The problem at this site on 5-formyltetrahydrofolate cyclo-ligase from Candidatus Kinetoplastibacterium is how to grip a polar, loop-rich surface whose side chains and backbone are already well served by water. The binder here is a nanobody. All the structures and binding outcomes below are computed predictions, not measurements.

Target: MTNKKIRSILKIKRLEMSAEERDIDSDSIQKQLFHWIKNITANSLKTENSLQIATFWPMKLEPNIIWLNNKLSELENVNLSLPVTKDSDRYLEFREWDPSVQLIKGKYGILEPYSKSVITKPNIIFVPTLGYSNVGDRIGYGSGYYDRTLAELINQNYKFITIGIAWDQGLITESYKAAQHDIRLNAIVTPSGWINKSYKEYIP

Starting nanobody: QVQLVESGGALVQPGGSLRLSCAASGFLSSFKFLRWYRQAPGKEREWVAGMVVSTGSTSYEDSVKGRFTISRDDARNTVYLQMNSLKPEDTAVYYCNVKRNENYWGQGTQVTVSS

Predicted structure:
């Protein structure tokens, strides 16, 4: 089965979720991530600048992480950013955001921060994830922005942690594993919990 | 270390106005964001208004748009929140917040809107 067919099936499964289901499941995802970030910040305050988190603004059928973004923006030593497409339309640039920053409609209807400040070295990247495997393979929406951007950061020999954010329904069975895995994520968070998380916890 | 001192909280009747002040111990131009938050009893603290220092651009939570105005006085290193047409649901402790790389918080000032 092609990645195009897999994406179509996964998109249909998302449309079948009720609004109530999305709200409950989004709350679970957000609470798990907030707890995890709070633990990281409590344990790592001794040496460095703020923890740099590249998050995203959810589209309608994505897990809603707006509450998470707002709560993270209140934490001491946490800086947030949102993705913006560059003029080339190949890569994402992460620009600083908090509730004071206007969001403007960008390419593909994605809200983007009206901000001058670019974050070039995020510690943690939340990756919107349409589908995933039990070992952290990811299928995105097909535009390739995250895949190219993550590859470039890796090519710069830069260390960061990638967390896919997905619904439980996004699980791909082994029989449909495509050769087109772009970048394997460090972990996936779903309403039911973490997938492919090492007990040697990612430390930024 | 940045210190923030809020003032101006009071008891007012619905429809009234208040101006909150937040005196900072450093230059306002050294920060990226100037913000006001509030926390009602039994509720989570929520963002109310903010200003992007580099552009002067302001933003407001939907329930306060048109009633509240954030402003600054660089000479006094003071951030203001002008609150008009106050409603009982505006009752909260109001916190000043400024951000450079870290967040700095004031201790808050109580606003009570009651007839």
């Amino acid at each position: 089965m092609t990645n195009k067919k897999i994406r179509s099936i996964l998109k249909i499964k998302r449309l079948e979720m009720s609004a109530e289901e999305r709200d409950i499941d989004s709350d679970s995802i957000q609470k798990q991530l907030f707890h995890w970030i709070k633990n990281i910040t409590a344990n790592s305050l001794k040496t460095e600048n703020s923890l740099q988190i590249a998050t995203f603004w959810p589209m309608k059928l994505e897990p809603n992480i707006i509450w998470l973004n707002n709560k993270l923006s209140e934490l001491e030593n946490v800086n947030l950013s949102l993705p913006v497409t560059k003029d080339s339309d190949r890569y994402l640039e992460f620009r600083e955001w908090d509730p004071s920053v206007q969001l403007i409609k960008g390419k593909y209807g994605i809200l983007e921060p009206y901000s001058k400040s670019v974050i070039t070295k995020p510690n943690i990247i939340f990756v919107p994830t349409l589908g995933y495997s039990n070992v952290g393979d990811r299928i995105g929406y097909g535009s390739g922005y995250y895949d190219r951007t993550l590859a470039e950061l890796i090519n710069q020999n830069y260390k960061f942690i990638t967390i896919g954010i997905a619904w439980d329904q996004g699980l791909i069975t082994e029989s449909y594993k495509a050769a087109q895995h772009d970048i394997r994520l460090n972990a996936i968070v779903t309403p039911s919990g973490w997938i492919n998380k090492s007990y040697k916890e990612y430390i930024p | 270390q940045v210190q923030l001192v809020e003032s101006g909280g009071a008891l007012v009747q619905p429809g009234g106005s208040l101006r909150l002040s937040c005196a900072a111990s450093g230059f306002l131009s050294s920060f990226k964001f100037l913000r006001w938050y509030r926390q009602a009893p039994g509720k989570e603290r929520e963002w109310v208004a903010g200003m992007v220092v580099s552009t002067g651009s302001t933003s407001y939570e939907d329930s306060v748009k048109g009633r509240f105005t954030i402003s600054r006085d660089d000479a006094r290193n003071t951030v203001y929140l002008q609150m008009n047409s106050l409603k009982p649901e505006d009752t909260a402790v109001y916190y000043c917040n400024v951000k450079r790389n870290e967040n700095y918080w004031g201790q808050g000032t109580q606003v009570t809107v009651s007839s």

Numbering runs sequentially along each chain rather than by an antibody scheme. Every swap is in the nanobody, and each mutant is compared with the template, meaning the best design so far.

The S57L/N101H mutant is predicted to bind much less tightly than the starting template. In the template, Ser57 in CDR2 only grazes target Gln102, while Asn101 in CDR3 hydrogen-bonds through its backbone to target Ser50. The mutant cannot be placed reliably, and neither swap can be singled out.

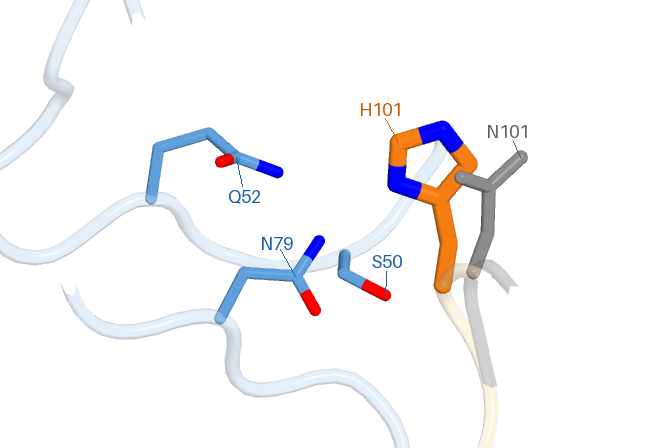
N101H laid onto the template's pose near target Ser50, Gln52 and Asn79, with the old side chain gray, the new one orange and target residues blue. Only one of the repeated predictions is pictured each time, with dashes for its possible hydrogen bonds; some don't hold up in repeat predictions, and the text doesn't count them.

The E102R swap seems to help predicted binding. Glu102 in CDR3 only brushes target Ser50 and Asn77, whereas arginine lies against target Glu76 and forms a salt bridge. Reversing the charge near that carboxylate probably outweighs two losses: Arg35's packing against target Asp98 and Trp47's hydrogen bond to target Ser100. This mutant becomes the template.

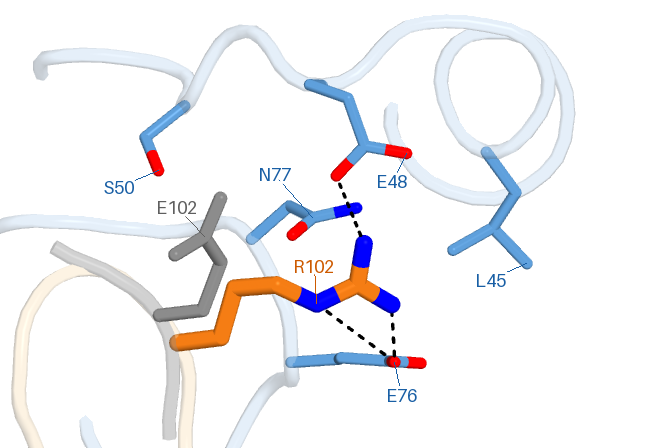
E102R with target Leu45, Glu48, Ser50, Glu76 and Asn77.

G50L comes out as probably far looser than the template in the model. Gly50 in CDR2 sits just within reach of target Ser100, and with leucine no dependable binding mode emerges. There may be no room for a bulky side chain.

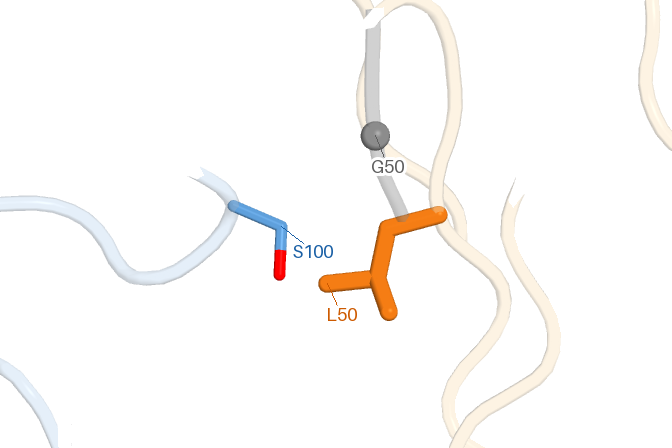
G50L beside target Ser100.

Predicted binding strength for K99T/N101R seems far lower than for the template. Lys99 in CDR3 hydrogen-bonds to target Asn79 and the backbone of target Val78, and Asn101 bonds to target Ser50. Threonine probably lacks lysine's reach, but with paired swaps and an uncertain placement, the cause stays open.

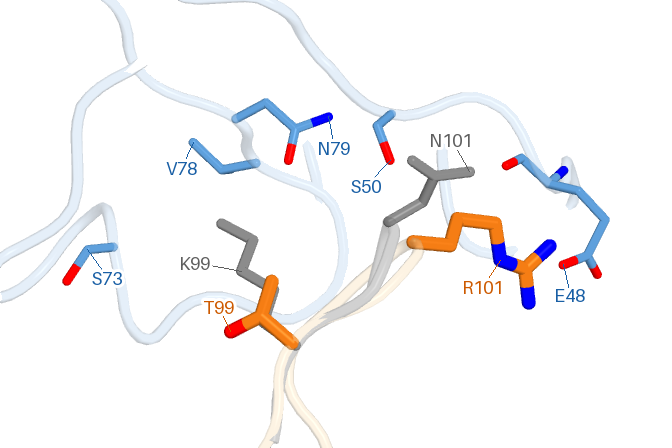
K99T and N101R on the template's pose, with target Glu48, Ser50, Ser73, Val78 and Asn79.

Should F33M be adopted, the target is expected to be held much more weakly. Phe33 in CDR1 rests against target Glu96, Asp98 and Val101. Methionine loses the Glu96 contact, and Lys99 loses its bond to target Val78. Gains at the nanobody's Arg35, Trp47 and Trp105 do not compensate, suggesting that a flat, rigid ring fits this patch better than a flexible chain.

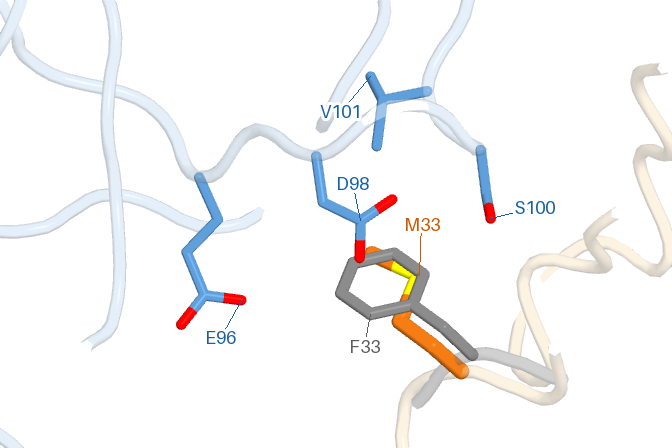
F33M with target Glu96, Asp98, Ser100 and Val101.

According to the structural model, S57W/S59D greatly decreases binding. In CDR2, Ser57 hardly meets target Gln102, but Ser59 nestles against target Ser100 and hydrogen-bonds to its backbone. The mutant finds no convincing fit. Tryptophan's bulk or aspartate's charge near an acidic surface could be responsible.

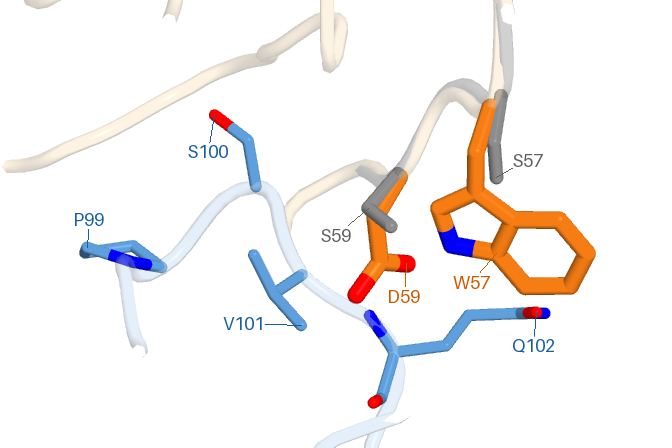
S57W and S59D on the template's pose, with target Pro99, Ser100, Val101 and Gln102.

The modelled complex with K32L/N101D is much less tight than the template's. Lys32 in CDR1 forms a salt bridge with target Glu96, which leucine merely skims, while Asp101 keeps the backbone bond to target Ser50. Both swaps make the nanobody more negative, which may suit this surface poorly, even though Arg35 and Trp47 regain their earlier contacts.

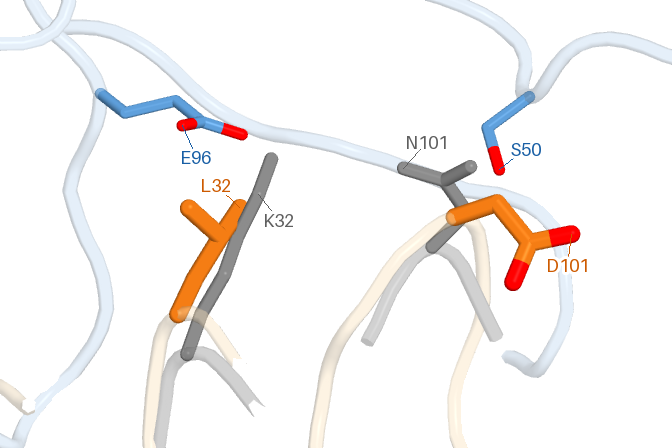
K32L and N101D with target Ser50 and Glu96.

The F33L/K99N pair seems to hurt predicted binding badly. It removes the ring lying on target Glu96, Asp98 and Val101 and shortens the side chain that reaches target Val78 and Asn79. Either loss could matter, and the mutant's position is too uncertain to read new contacts.

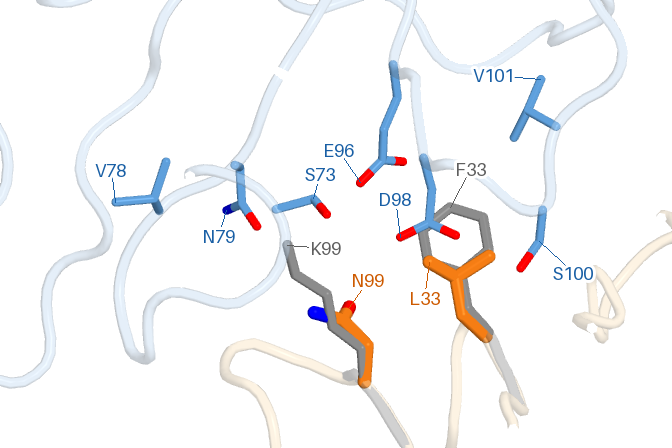
F33L and K99N on the template's pose, with target Val78, Asn79, Glu96, Asp98 and Val101 among the residues drawn.

R102V is flagged by the model as probably far looser than the template. Valine is short and uncharged, so it cannot reproduce the salt bridge to target Glu76. No trustworthy complex emerges, but this single swap supports the idea that the bridge matters.

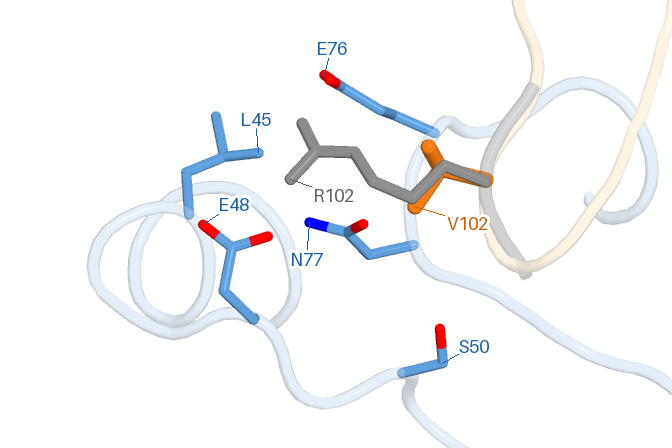
R102V on the template's pose, with target Leu45, Glu48, Ser50, Glu76 and Asn77.

Computed binding strength for F33Y/R35P seems far below the template's. Tyrosine adds a hydroxyl to the ring beside target Glu96, Asp98 and Val101. Proline removes Arg35's salt bridge to target Asp98 and may distort the end of CDR1. With no reliable structure, tyrosine cannot be judged separately from its partner.

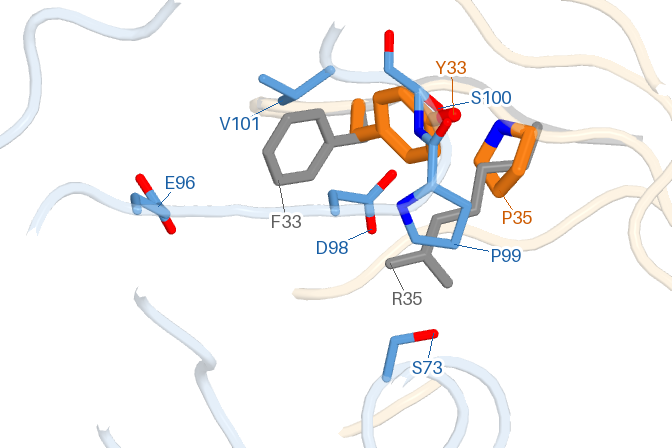
F33Y and R35P on the template's pose, with target Ser73, Glu96, Asp98, Pro99, Ser100 and Val101.

With G50R/R102T, the target is expected to be held far more weakly. Threonine gives up the charge that pairs with target Glu76, and arginine replaces the glycine near target Ser100. The mutant has no settled placement. Both swaps echo earlier single-swap losses, though their shares here are unknown.

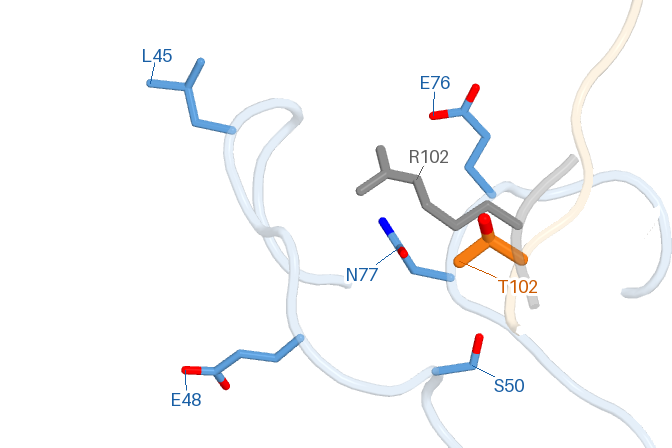
R102T with target Leu45, Glu48, Ser50, Glu76 and Asn77.

In the structural model, L34H decreases binding. Both residues at this CDR1 position make only glancing contact with target Ser100, and Arg35 even regains its packing against target Asp98. The contacts do not explain the loss; perhaps histidine disturbs the nanobody's own core.

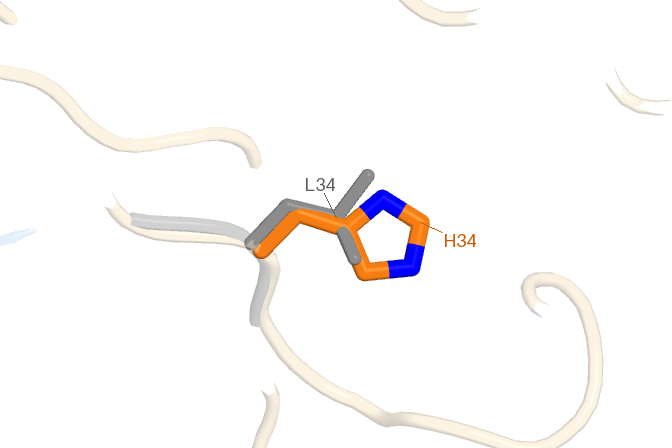
L34H, with no target residue close enough to be drawn.

The N101S mutant is predicted to bind much less tightly than the template. Serine keeps the backbone hydrogen bond to target Ser50, and Arg35 again gains packing against target Asp98, so the contacts offer no explanation. Every mutant so far that replaces Asn101 fares badly, which could mean its side chain helps shape CDR3.

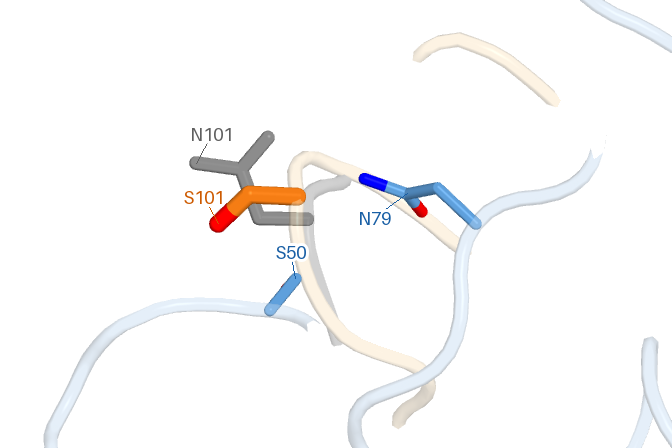
N101S with target Ser50 and Asn79.

The R102H swap seems to hurt in the prediction. Histidine lies against target Glu76 and Asn77 but loses arginine's salt bridge to Glu76. Since histidine is mostly neutral, the likely lesson is that packing only partly replaces charge here, which would also explain why the drop is smaller than with valine.

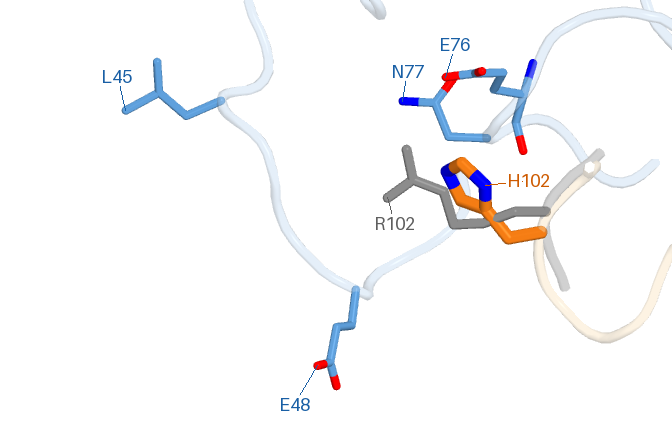
R102H with target Leu45, Glu48, Glu76 and Asn77.

K32R/T58P comes out as probably tighter than the template in the model. Arg32 retains the salt bridge to target Glu96 and adds a hydrogen bond to target Asn79, plausibly because its broad guanidinium can serve two partners. In CDR2, Thr58 has no lasting contact, whereas Pro58 hydrogen-bonds through its backbone to target Gln102. Either swap may contribute, and both join E102R in the template.

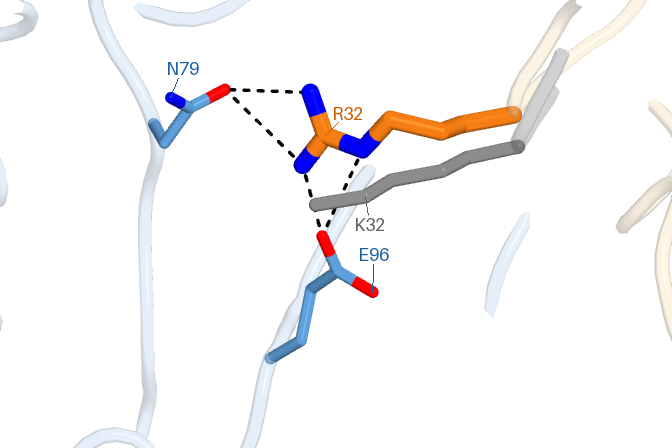
K32R with target Asn79 and Glu96.

Predicted binding strength for R35S/T55D seems higher than for that template. Arg35's salt bridge to target Asp98 and hydrogen bond to the backbone of target Ser73 give way to a Ser35 hydrogen bond to target Ser100. Position 55 in CDR2 has no steady partner before or after.

Elsewhere, Arg32, Glu44 and Lys99 gain packing against target Glu96, Lys71 and Asp98 respectively, while CDR2 loses its bonds to target Gln102 and its Ser59 packing against target Ser100. The smaller serine may let Lys99 settle against target Asp98, but its effect is not isolated from Asp55's. Both swaps enter the template.

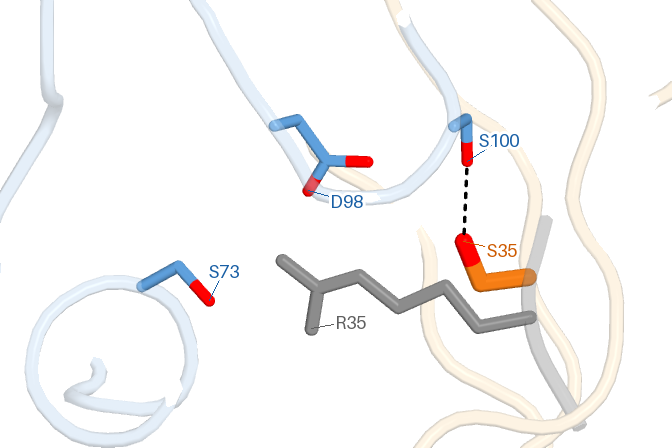
R35S with target Ser73, Asp98 and Ser100.

Should F33H/N103V be adopted, the predicted hold on the target becomes far weaker. His33 keeps the ring's contacts and adds a hydrogen bond to target Asp98. Asn103 in CDR3, however, bonds to the backbone of target Ser73, Leu75, Glu76 and Val78, and valine makes no stable contact. The nanobody shifts, losing the links from Arg32 to target Asn79, Ser35 to target Ser100, and the Lys99 salt bridge to target Asp98. Losing the amide is a plausible cause, though histidine may contribute.

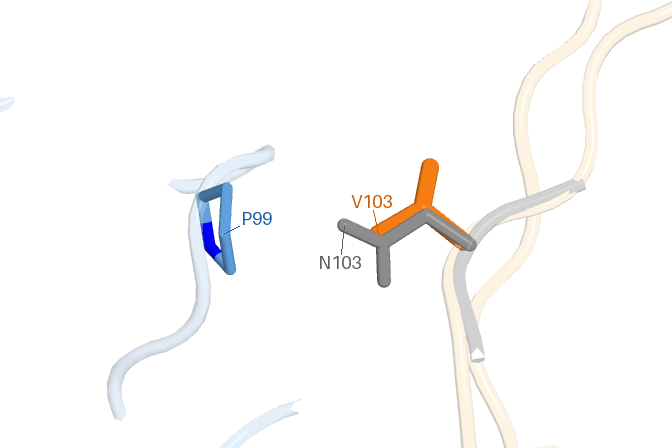
N103V with the old binder laid onto the new pose, showing target Pro99.

The best design overall carries K32R, R35S, T55D, T58P and E102R. It is predicted to bind far better than the start, with a confidently modelled interface.

Final nanobody: QVQLVESGGALVQPGGSLRLSCAASGFLSSFRFLSWYRQAPGKEREWVAGMVVSDGSPSYEDSVKGRFTISRDDARNTVYLQMNSLKPEDTAVYYCNVKRNRNYWGQGTQVTVSS

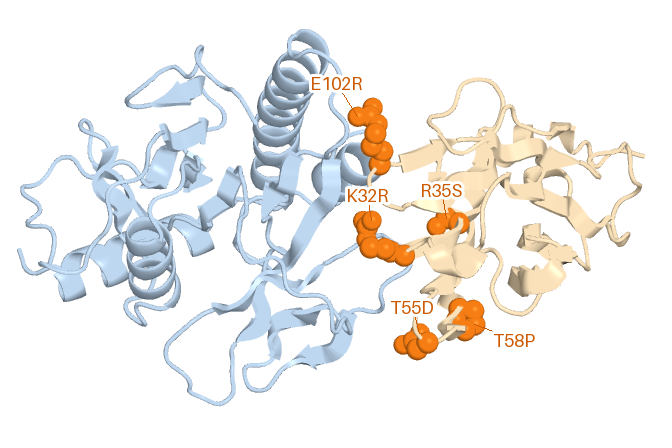
The whole final complex, with the target pale blue, the nanobody pale orange and side chains that differ from the start as orange spheres.

The predictions favor long, positive side chains placed against particular carboxylates: Arg102 at target Glu76, Arg32 at target Glu96 and Lys99 at target Asp98. Placement seems to matter more than net charge, since Ser35 and Asp55 together are preferred despite making the binder more negative. They also favor phenylalanine at 33, leucine at 34, asparagine at 101 and, on less direct evidence, Asn103 and Ser59 as partners for the target's backbone. The untested framework residues complete the interface, with Tyr37, Arg45 and Trp105 around target Glu74, Glu44 at target Lys71, and Trp47 on target Pro99 and Ser100.

On these predictions, avoid bulk at nanobody position 50, losing the charge at 102, or trading the ring at 33 for a flexible chain. Be wary of replacing Leu34 or Asn101, even when their contacts with the target appear to survive.